Client: My target is a phosphoribosyltransferase domain-containing protein from Thermoprotei: MLPINHGGNEKFQLITWSQVDEAVNKIAEGIGASSFRPDAIVCIMRGGLIPGRLLADRLGIDDIGTIEVKLYISPGQRMERPFLRQPLTLPIKDRKVLLVDDVSDSGLTLQFAVQALSLYMPSDIRTAALYVKPWTKLVPDYYAEQVNKWIIFPWEVGEFKRESNNKNSSK

My starting nanobody is: QVQLAESGGGLVQPGGSLRLSCSASGGLSSNAEMGWYRQAPGKQRELVASIHENIFVYTNYADSVKGRFTISRDNVEKRVYLEMNNLKPEDTAVYYCNAHQGYFAYWGQGTQVTVSS

In silico complex, binder last:
Amino acid sequence: MLPINHGGNEKFQLITWSQVDEAVNKIAEGIGASSFRPDAIVCIMRGGLIPGRLLADRLGIDDIGTIEVKLYISPGQRMERPFLRQPLTLPIKDRKVLLVDDVSDSGLTLQFAVQALSLYMPSDIRTAALYVKPWTKLVPDYYAEQVNKWIIFPWEVGEFKRESNNKNSSK
Amino acid sequence: QVQLAESGGGLVQPGGSLRLSCSASGGLSSNAEMGWYRQAPGKQRELVASIHENIFVYTNYADSVKGRFTISRDNVEKRVYLEMNNLKPEDTAVYYCNAHQGYFAYWGQGTQVTVSS
Repeated sequence: MLPINHGGNEKFQLITWSQVDEAVNKIAEGIGASSFRPDAIVCIMRGGLIPGRLLADRLGIDDIGTIEVKLYISPGQRMERPFLRQPLTLPIKDRKVLLVDDVSDSGLTLQFAVQALSLYMPSDIRTAALYVKPWTKLVPDYYAEQVNKWIIFPWEVGEFKRESNNKNSSK
Repeated sequence: QVQLAESGGGLVQPGGSLRLSCSASGGLSSNAEMGWYRQAPGKQRELVASIHENIFVYTNYADSVKGRFTISRDNVEKRVYLEMNNLKPEDTAVYYCNAHQGYFAYWGQGTQVTVSS
């Protein structure tokens, strides 16, 4: 059973599909109000997959690619290091790319992803995330809302339930 | 509260030059898009030039000004500049500074540029 947030003291916030739709619409509206007209979307796996697919529909963009960035601390190191676990296969040379994630937390994933995509020589890269944390080092060019709680998306309910069961069991 | 203020407009002869400046105050992040739009009498507001920076600097220009106008940005001072060279009568318009961050758009009050003999 998932925890229920009735008192406003919860360390996390459950996001509904309706809230996801509203956030996607706000981002699409922000893009429309700007000078940017993307012709390709790159989703940062896994969190960017669903937001990116929804934005592709709103913006009428057929070309969707993915990359996977991992952050990890090697033995003996004190800082997280990003690496590209799955490279981009969509051609983006001279394209206007919208890079999409679900949340910009530290900003390291977005920073590394922009650098990685630049090697493919797009004509422009702009970033989007549904939510942004106040401490991020890279504020997305488009976002719906600043949040400071741990976000649980509707596509993460299974992961959340498994973590809750592990904490309540000796497994 | 982001506020944008333009300066540098005026009357200039064809072939002349002007430099527009726009300052931003308030909580605009260093990677926010900034740029210039213009509106001539009886016409729709149109993009002139934009600049944004996440890790790299990207610029965009309207075809009608490419090669004649240059946009640049001072992220420390939160300023954007438009250097306008080889001005033509069709460049006559009110020029607006603009910024975008998140889903918010911010506009200045505009500065008149008139290119006339």

Where does it sit?

Consultant: With each chain numbered sequentially, its CDR2 lies against the target helix carrying Q111, V114 and Q115 and the strand from D124 to R126. CDR3 reaches target A33 and the loop around D141, while binder E33 forms a salt bridge with target R126. All structures and effects on binding here are computed predictions, not measurements.

Client: Take E53→K in CDR2, where the glutamate has no lasting target contact. Would swapping the start for this variant improve our hit?

Consultant: Yes, it is a predicted improvement. The lysine finds no steady partner either, so contacts don't explain the gain. This variant becomes the reference, the best design so far, on which further substitutions are made.

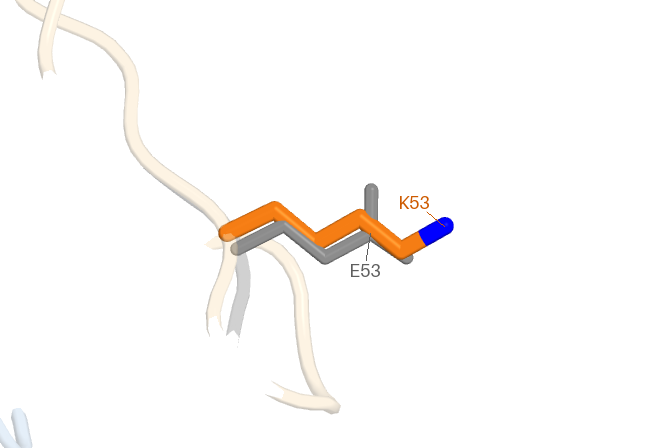
E53→K, with no target residue near enough to draw; close-ups show the old side chain gray, the new one orange and target residues blue. The close-ups each come from a single predicted structure, whose polar contacts are dashed; the description keeps to bonds found in a majority of the models.

Client: I55 in CDR2 rests against target Q111, V114 and Q115. Does I55→R bring stronger binding than the reference?

Consultant: No, predicted binding weakens sharply, and the nanobody can't be placed reliably. A long, charged side chain probably suits the nonpolar surface around target V114 poorly.

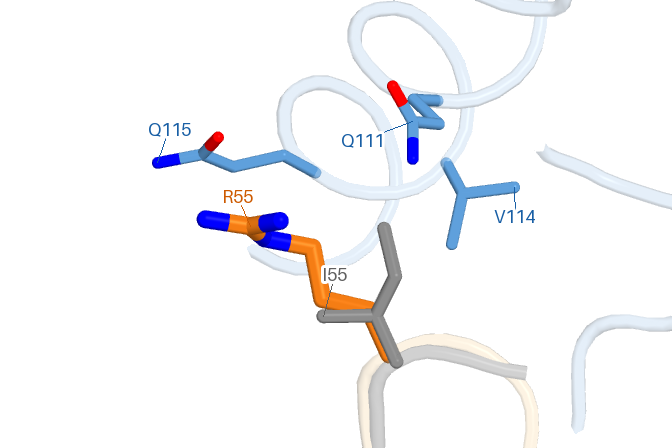
I55→R with target Q111, V114 and Q115.

Client: Q101 in CDR3 grazes target D141 and Y143. Would Q101→L help or hurt?

Consultant: It is predicted to hurt badly, leaving no dependable binding arrangement. Such faint contacts don't account for that, though the loop may need a polar residue here.

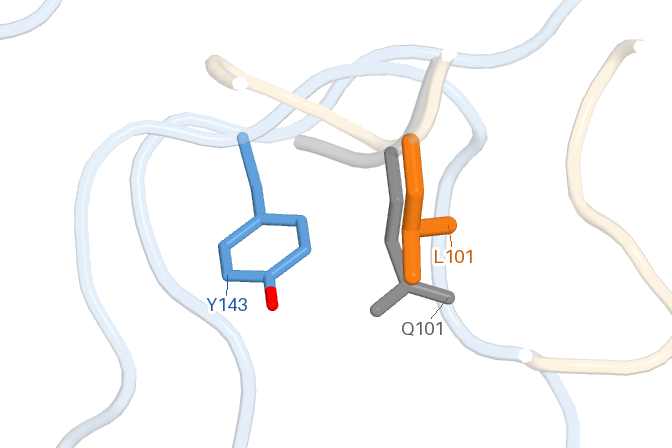
Q101→L with target Y143.

Client: Next door, G102 makes a backbone hydrogen bond to the backbone of target D141. Would moving to G102→N improve our hit?

Consultant: Yes, the modelled interaction improves, and N102 joins the reference. It lies against target Y143 and hydrogen-bonds to its backbone. Binder E33 gains a bond to the backbone of target S35, while binder H52 lets go of target D124 and binder Y103 eases off target K26. The amide probably supplies an anchor that glycine, lacking a side chain, cannot.

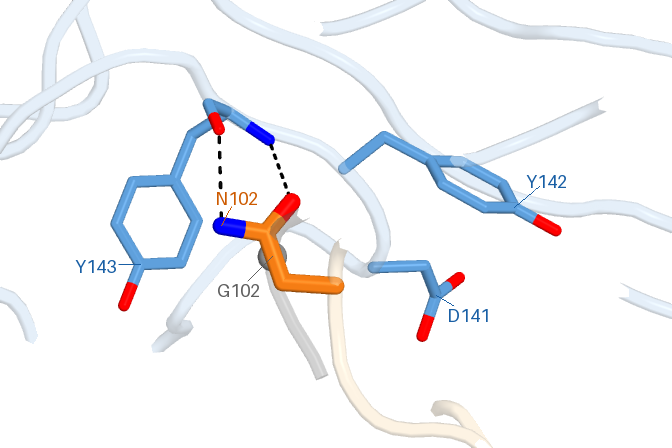
G102→N with target D141, Y142 and Y143.

Client: Y103 in CDR3 now only brushes target K26, G30, Y143 and A144. Does Y103→V strengthen binding?

Consultant: No, predicted binding about matches the reference, so Y103 stays. Valine settles against target K26 and G30 without benefit, which suggests the ring contributes little.

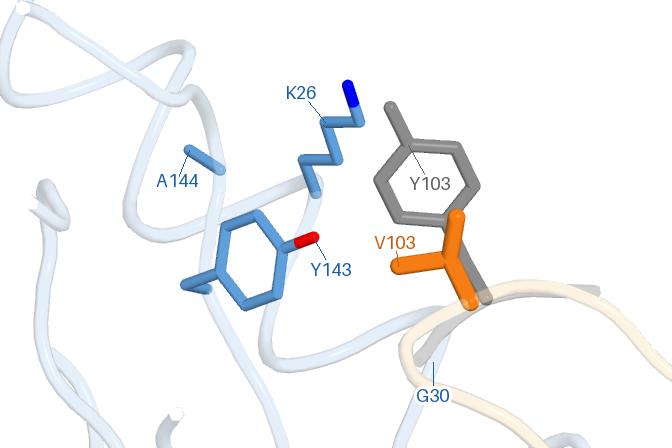
Y103→V with target K26, G30, Y143 and A144.

Client: H52 in CDR2 sits against target R126 and D141, hydrogen-bonding to the latter. Would H52→S help or hurt?

Consultant: Hurt, severely, in the prediction, and the nanobody's placement becomes uncertain. Serine is probably too small to span those target residues as the histidine ring does.

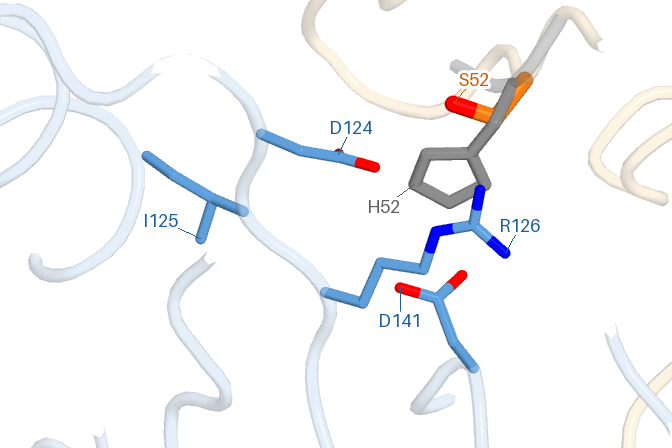
H52→S laid onto the reference pose, with target D124, I125, R126 and D141.

Client: S29 in CDR1 has no stable contact with the target. Would the S29→F variant be an improvement?

Consultant: No, it is a predicted setback. Phenylalanine doesn't engage the target either, so the contacts offer no reason.

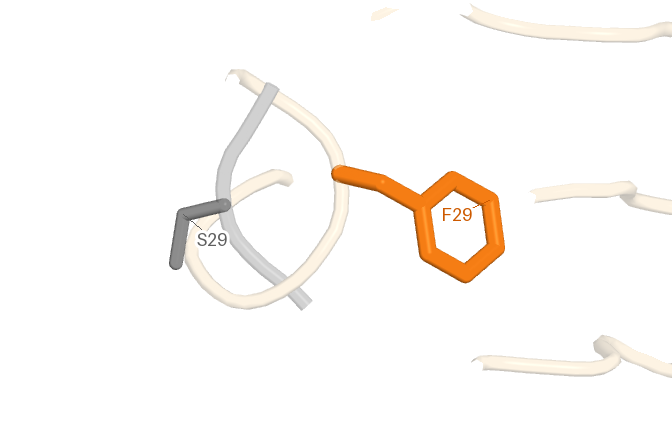
S29→F, with no target residue close enough to show.

Client: F56 in CDR2 leans on target V114, Q115 and S118, while A105 in CDR3 has no steady partner. Do F56→L and A105→S together bring stronger binding?

Consultant: Yes, stronger binding is predicted, and both enter the reference. L56 keeps only target V114, and S105 hydrogen-bonds to the backbone of target A33. Binder N54 trades a bond to the backbone of target I125 for one to D141, and binder I55 picks up target L138. The new hydroxyl, a resettled CDR2 or both could be responsible.

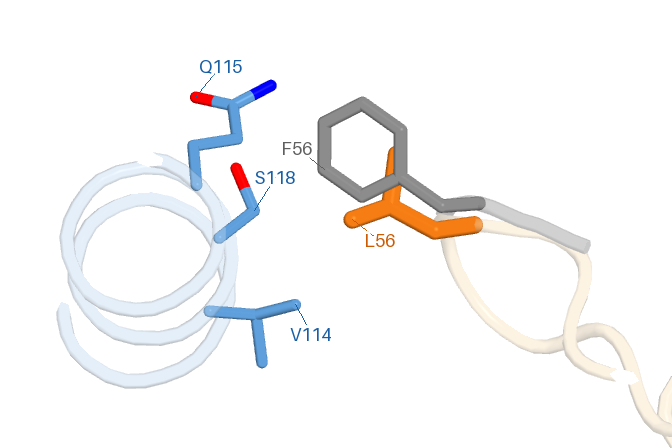
F56→L with target V114, Q115 and S118.

Client: Would H52→S with Y103→V help or hurt? The histidine still holds target R126 and D141, and the tyrosine skims target K26, G30, Y143 and A144.

Consultant: The pair is expected to hurt. S52 touches target R126 but loses D141, while V103 nestles against target K26 and G30. The missing link to D141 is a plausible cause.

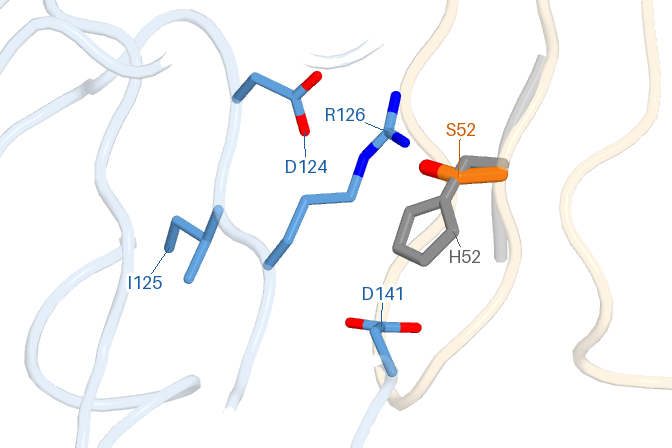
H52→S with target D124, I125, R126 and D141.

Client: Suppose S29→F, at a position without target contact, accompanies Y103→V, at that lightly touching tyrosine. Would this improve our hit?

Consultant: No, it computes as a lateral change. F29 finds no partner, and V103 only grazes target K26 and G30. The earlier cost of F29 doesn't appear, but both the reference and position 103 differ, so the cause is unclear.

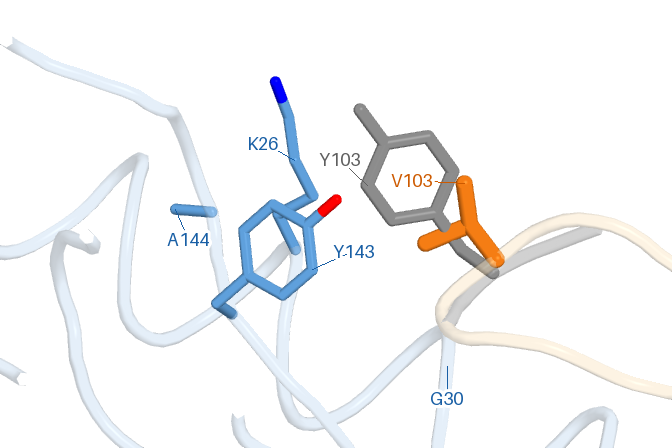
Y103→V with target K26, G30, Y143 and A144.

Client: Does H52→S alone, replacing the ring against target R126 and D141, strengthen binding in the current reference?

Consultant: No, modelled binding weakens greatly, with no trustworthy placement. The loss is milder alongside Y103→V, so valine seems to cushion it without replacing what histidine provides.

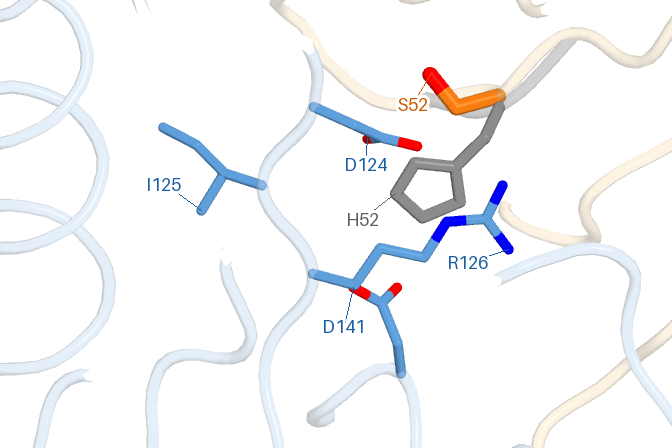
H52→S overlaid on the reference pose, beside target D124, I125, R126 and D141.

Client: Y58 in CDR2 lies along target S123, D124 and I125. Would Y58→R help or hurt?

Consultant: It is predicted to hurt a great deal. Arginine retains only the contact with target D124. Its opposite charge looks attractive there, but this stretch apparently favors the broad face of a ring.

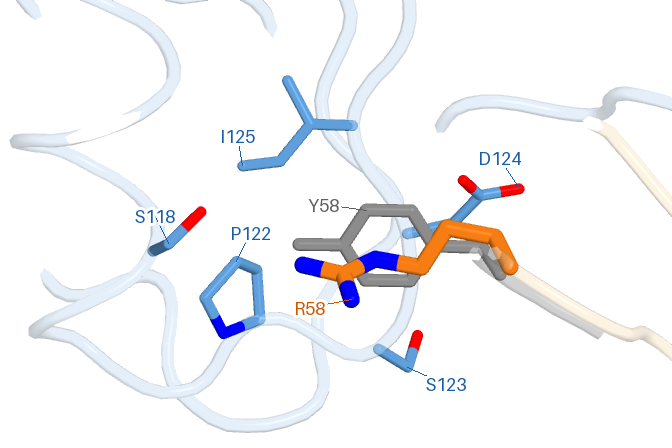
Y58→R with target S118, P122, S123, D124 and I125.

Client: Neither V57 in CDR2 nor F104 in CDR3 steadily touches the target. Would a variant with V57→E and F104→D improve on the reference?

Consultant: No, the prediction is a sideways move. Neither acid engages the target, although binder Y103 settles back against target K26. These positions probably tolerate charge because they lie outside the contact surface.

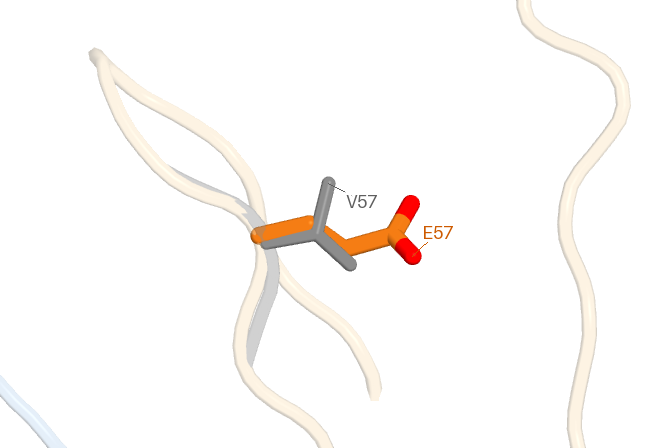
V57→E, with no target residue within drawing distance.

Client: L28 in CDR1 has no regular target partner, whereas H52 meets target R126 and D141. Do L28→I and H52→S give stronger binding?

Consultant: No, expected binding falls steeply, and no convincing complex emerges. That resembles H52→S alone, so L28→I shows no rescue, and its own effect is unknown.

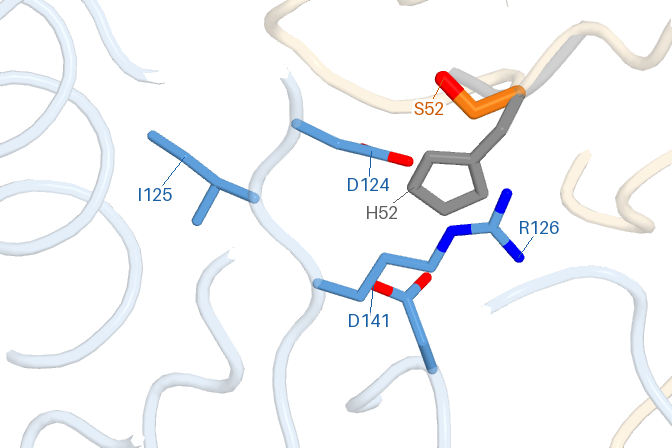
H52→S placed on the reference pose, with target D124, I125, R126 and D141.

Client: Q101 has no persistent target contact in this reference. Would Q101→E help or hurt?

Consultant: Neither, really, by the prediction. Glutamate also stays unengaged. It keeps glutamine's shape and polar character, which may be why it is tolerated where leucine, in an earlier reference, is not.

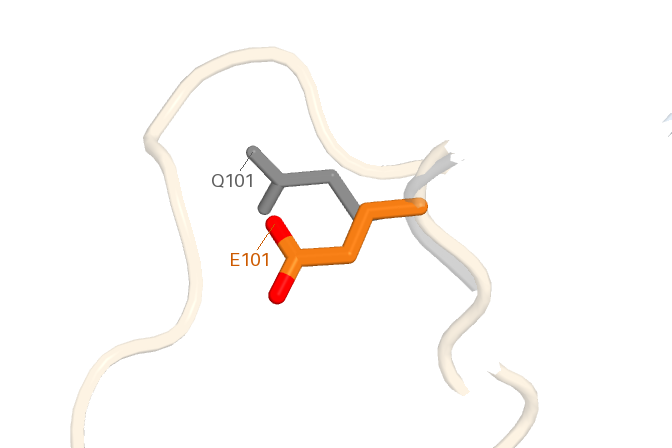
Q101→E, with no target residue near enough to appear.

Client: S105 hydrogen-bonds to the backbone of target A33. Would switching to S105→T improve our hit?

Consultant: No, it is modelled as about level, so serine stays. Threonine only brushes target A33, which suggests that the hydrogen bond isn't essential.

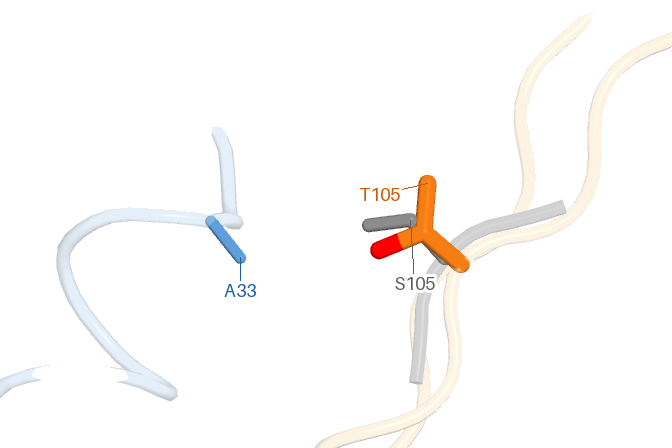
S105→T with target A33.

Client: Do V57→E and Q101→E together, both at positions lacking steady contact, bring stronger binding?

Consultant: No, computed binding roughly matches the reference. Neither glutamate finds a partner. Binder H52 leaves target D141 to hydrogen-bond with R126 and the backbone of I125, and binder I55 gains target Q115. The histidine can apparently change partners at little cost.

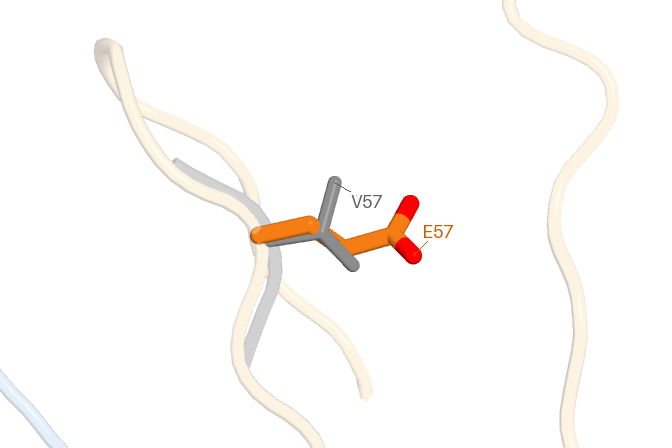
V57→E, with no target residue close enough to draw.

Client: N102 rests on target Y143 and bonds to its backbone. Would N102→D help or hurt?

Consultant: Hurt, and the predicted loss is large. Aspartate makes no lasting contact, although binder Y103 now presses on target K26 and G30 and bonds to the backbone of Y143. Aspartate lacks the amide's hydrogen-bond donor, and nearby target D141 may repel it.

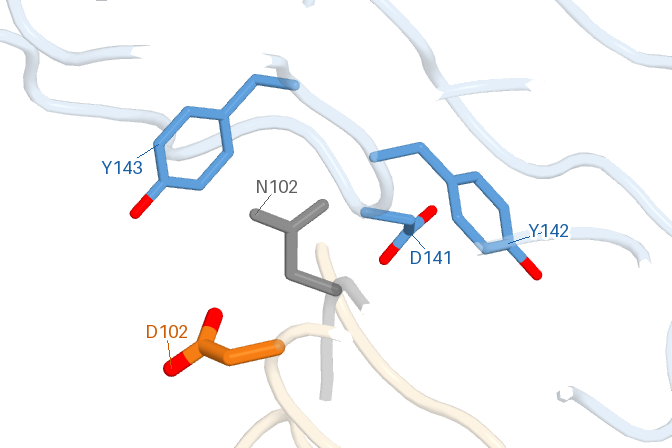
N102→D with target D141, Y142 and Y143.

Client: Which design comes out best overall?

Consultant: The one carrying E53→K, F56→L, G102→N and A105→S: QVQLAESGGGLVQPGGSLRLSCSASGGLSSNAEMGWYRQAPGKQRELVASIHKNILVYTNYADSVKGRFTISRDNVEKRVYLEMNNLKPEDTAVYYCNAHQNYFSYWGQGTQVTVSS

Its predicted binding is far better than the start's, with moderate confidence in the modelled interface.

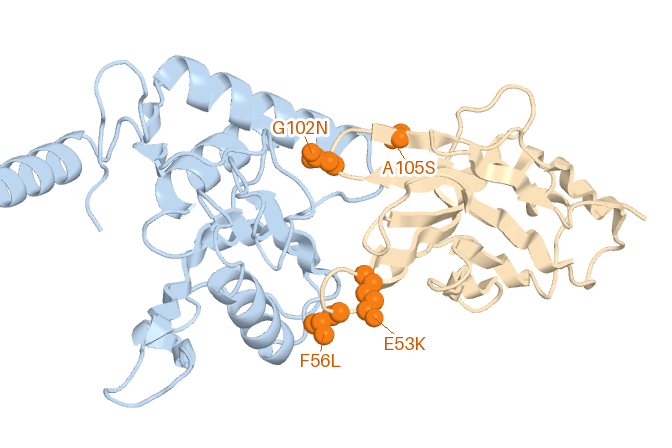
The final complex, with the target pale blue, the binder pale orange and side chains that differ from the start as orange spheres.

Client: So what does this target want from a binder?

Consultant: The predictions favor a nonpolar I55 against the helix at target V114, an aromatic Y58 along target S123 to I125, a histidine at 52 beside target R126 and D141, and a neutral amide at 102 against target Y143. Binder E33, L47 and S50 around target S35, N54 at target D141, and H100 at target A33 also line the interface, though no variant tests them.

They also favor lysine at 53, for no evident reason, and L56 with S105 as a pair. Binder positions 57, 103 and 104 accept the substitutions tried, without gain. They argue against arginine at 55 or 58, serine at 52, leucine at 101, aspartate at 102 and, less consistently, phenylalanine at 29.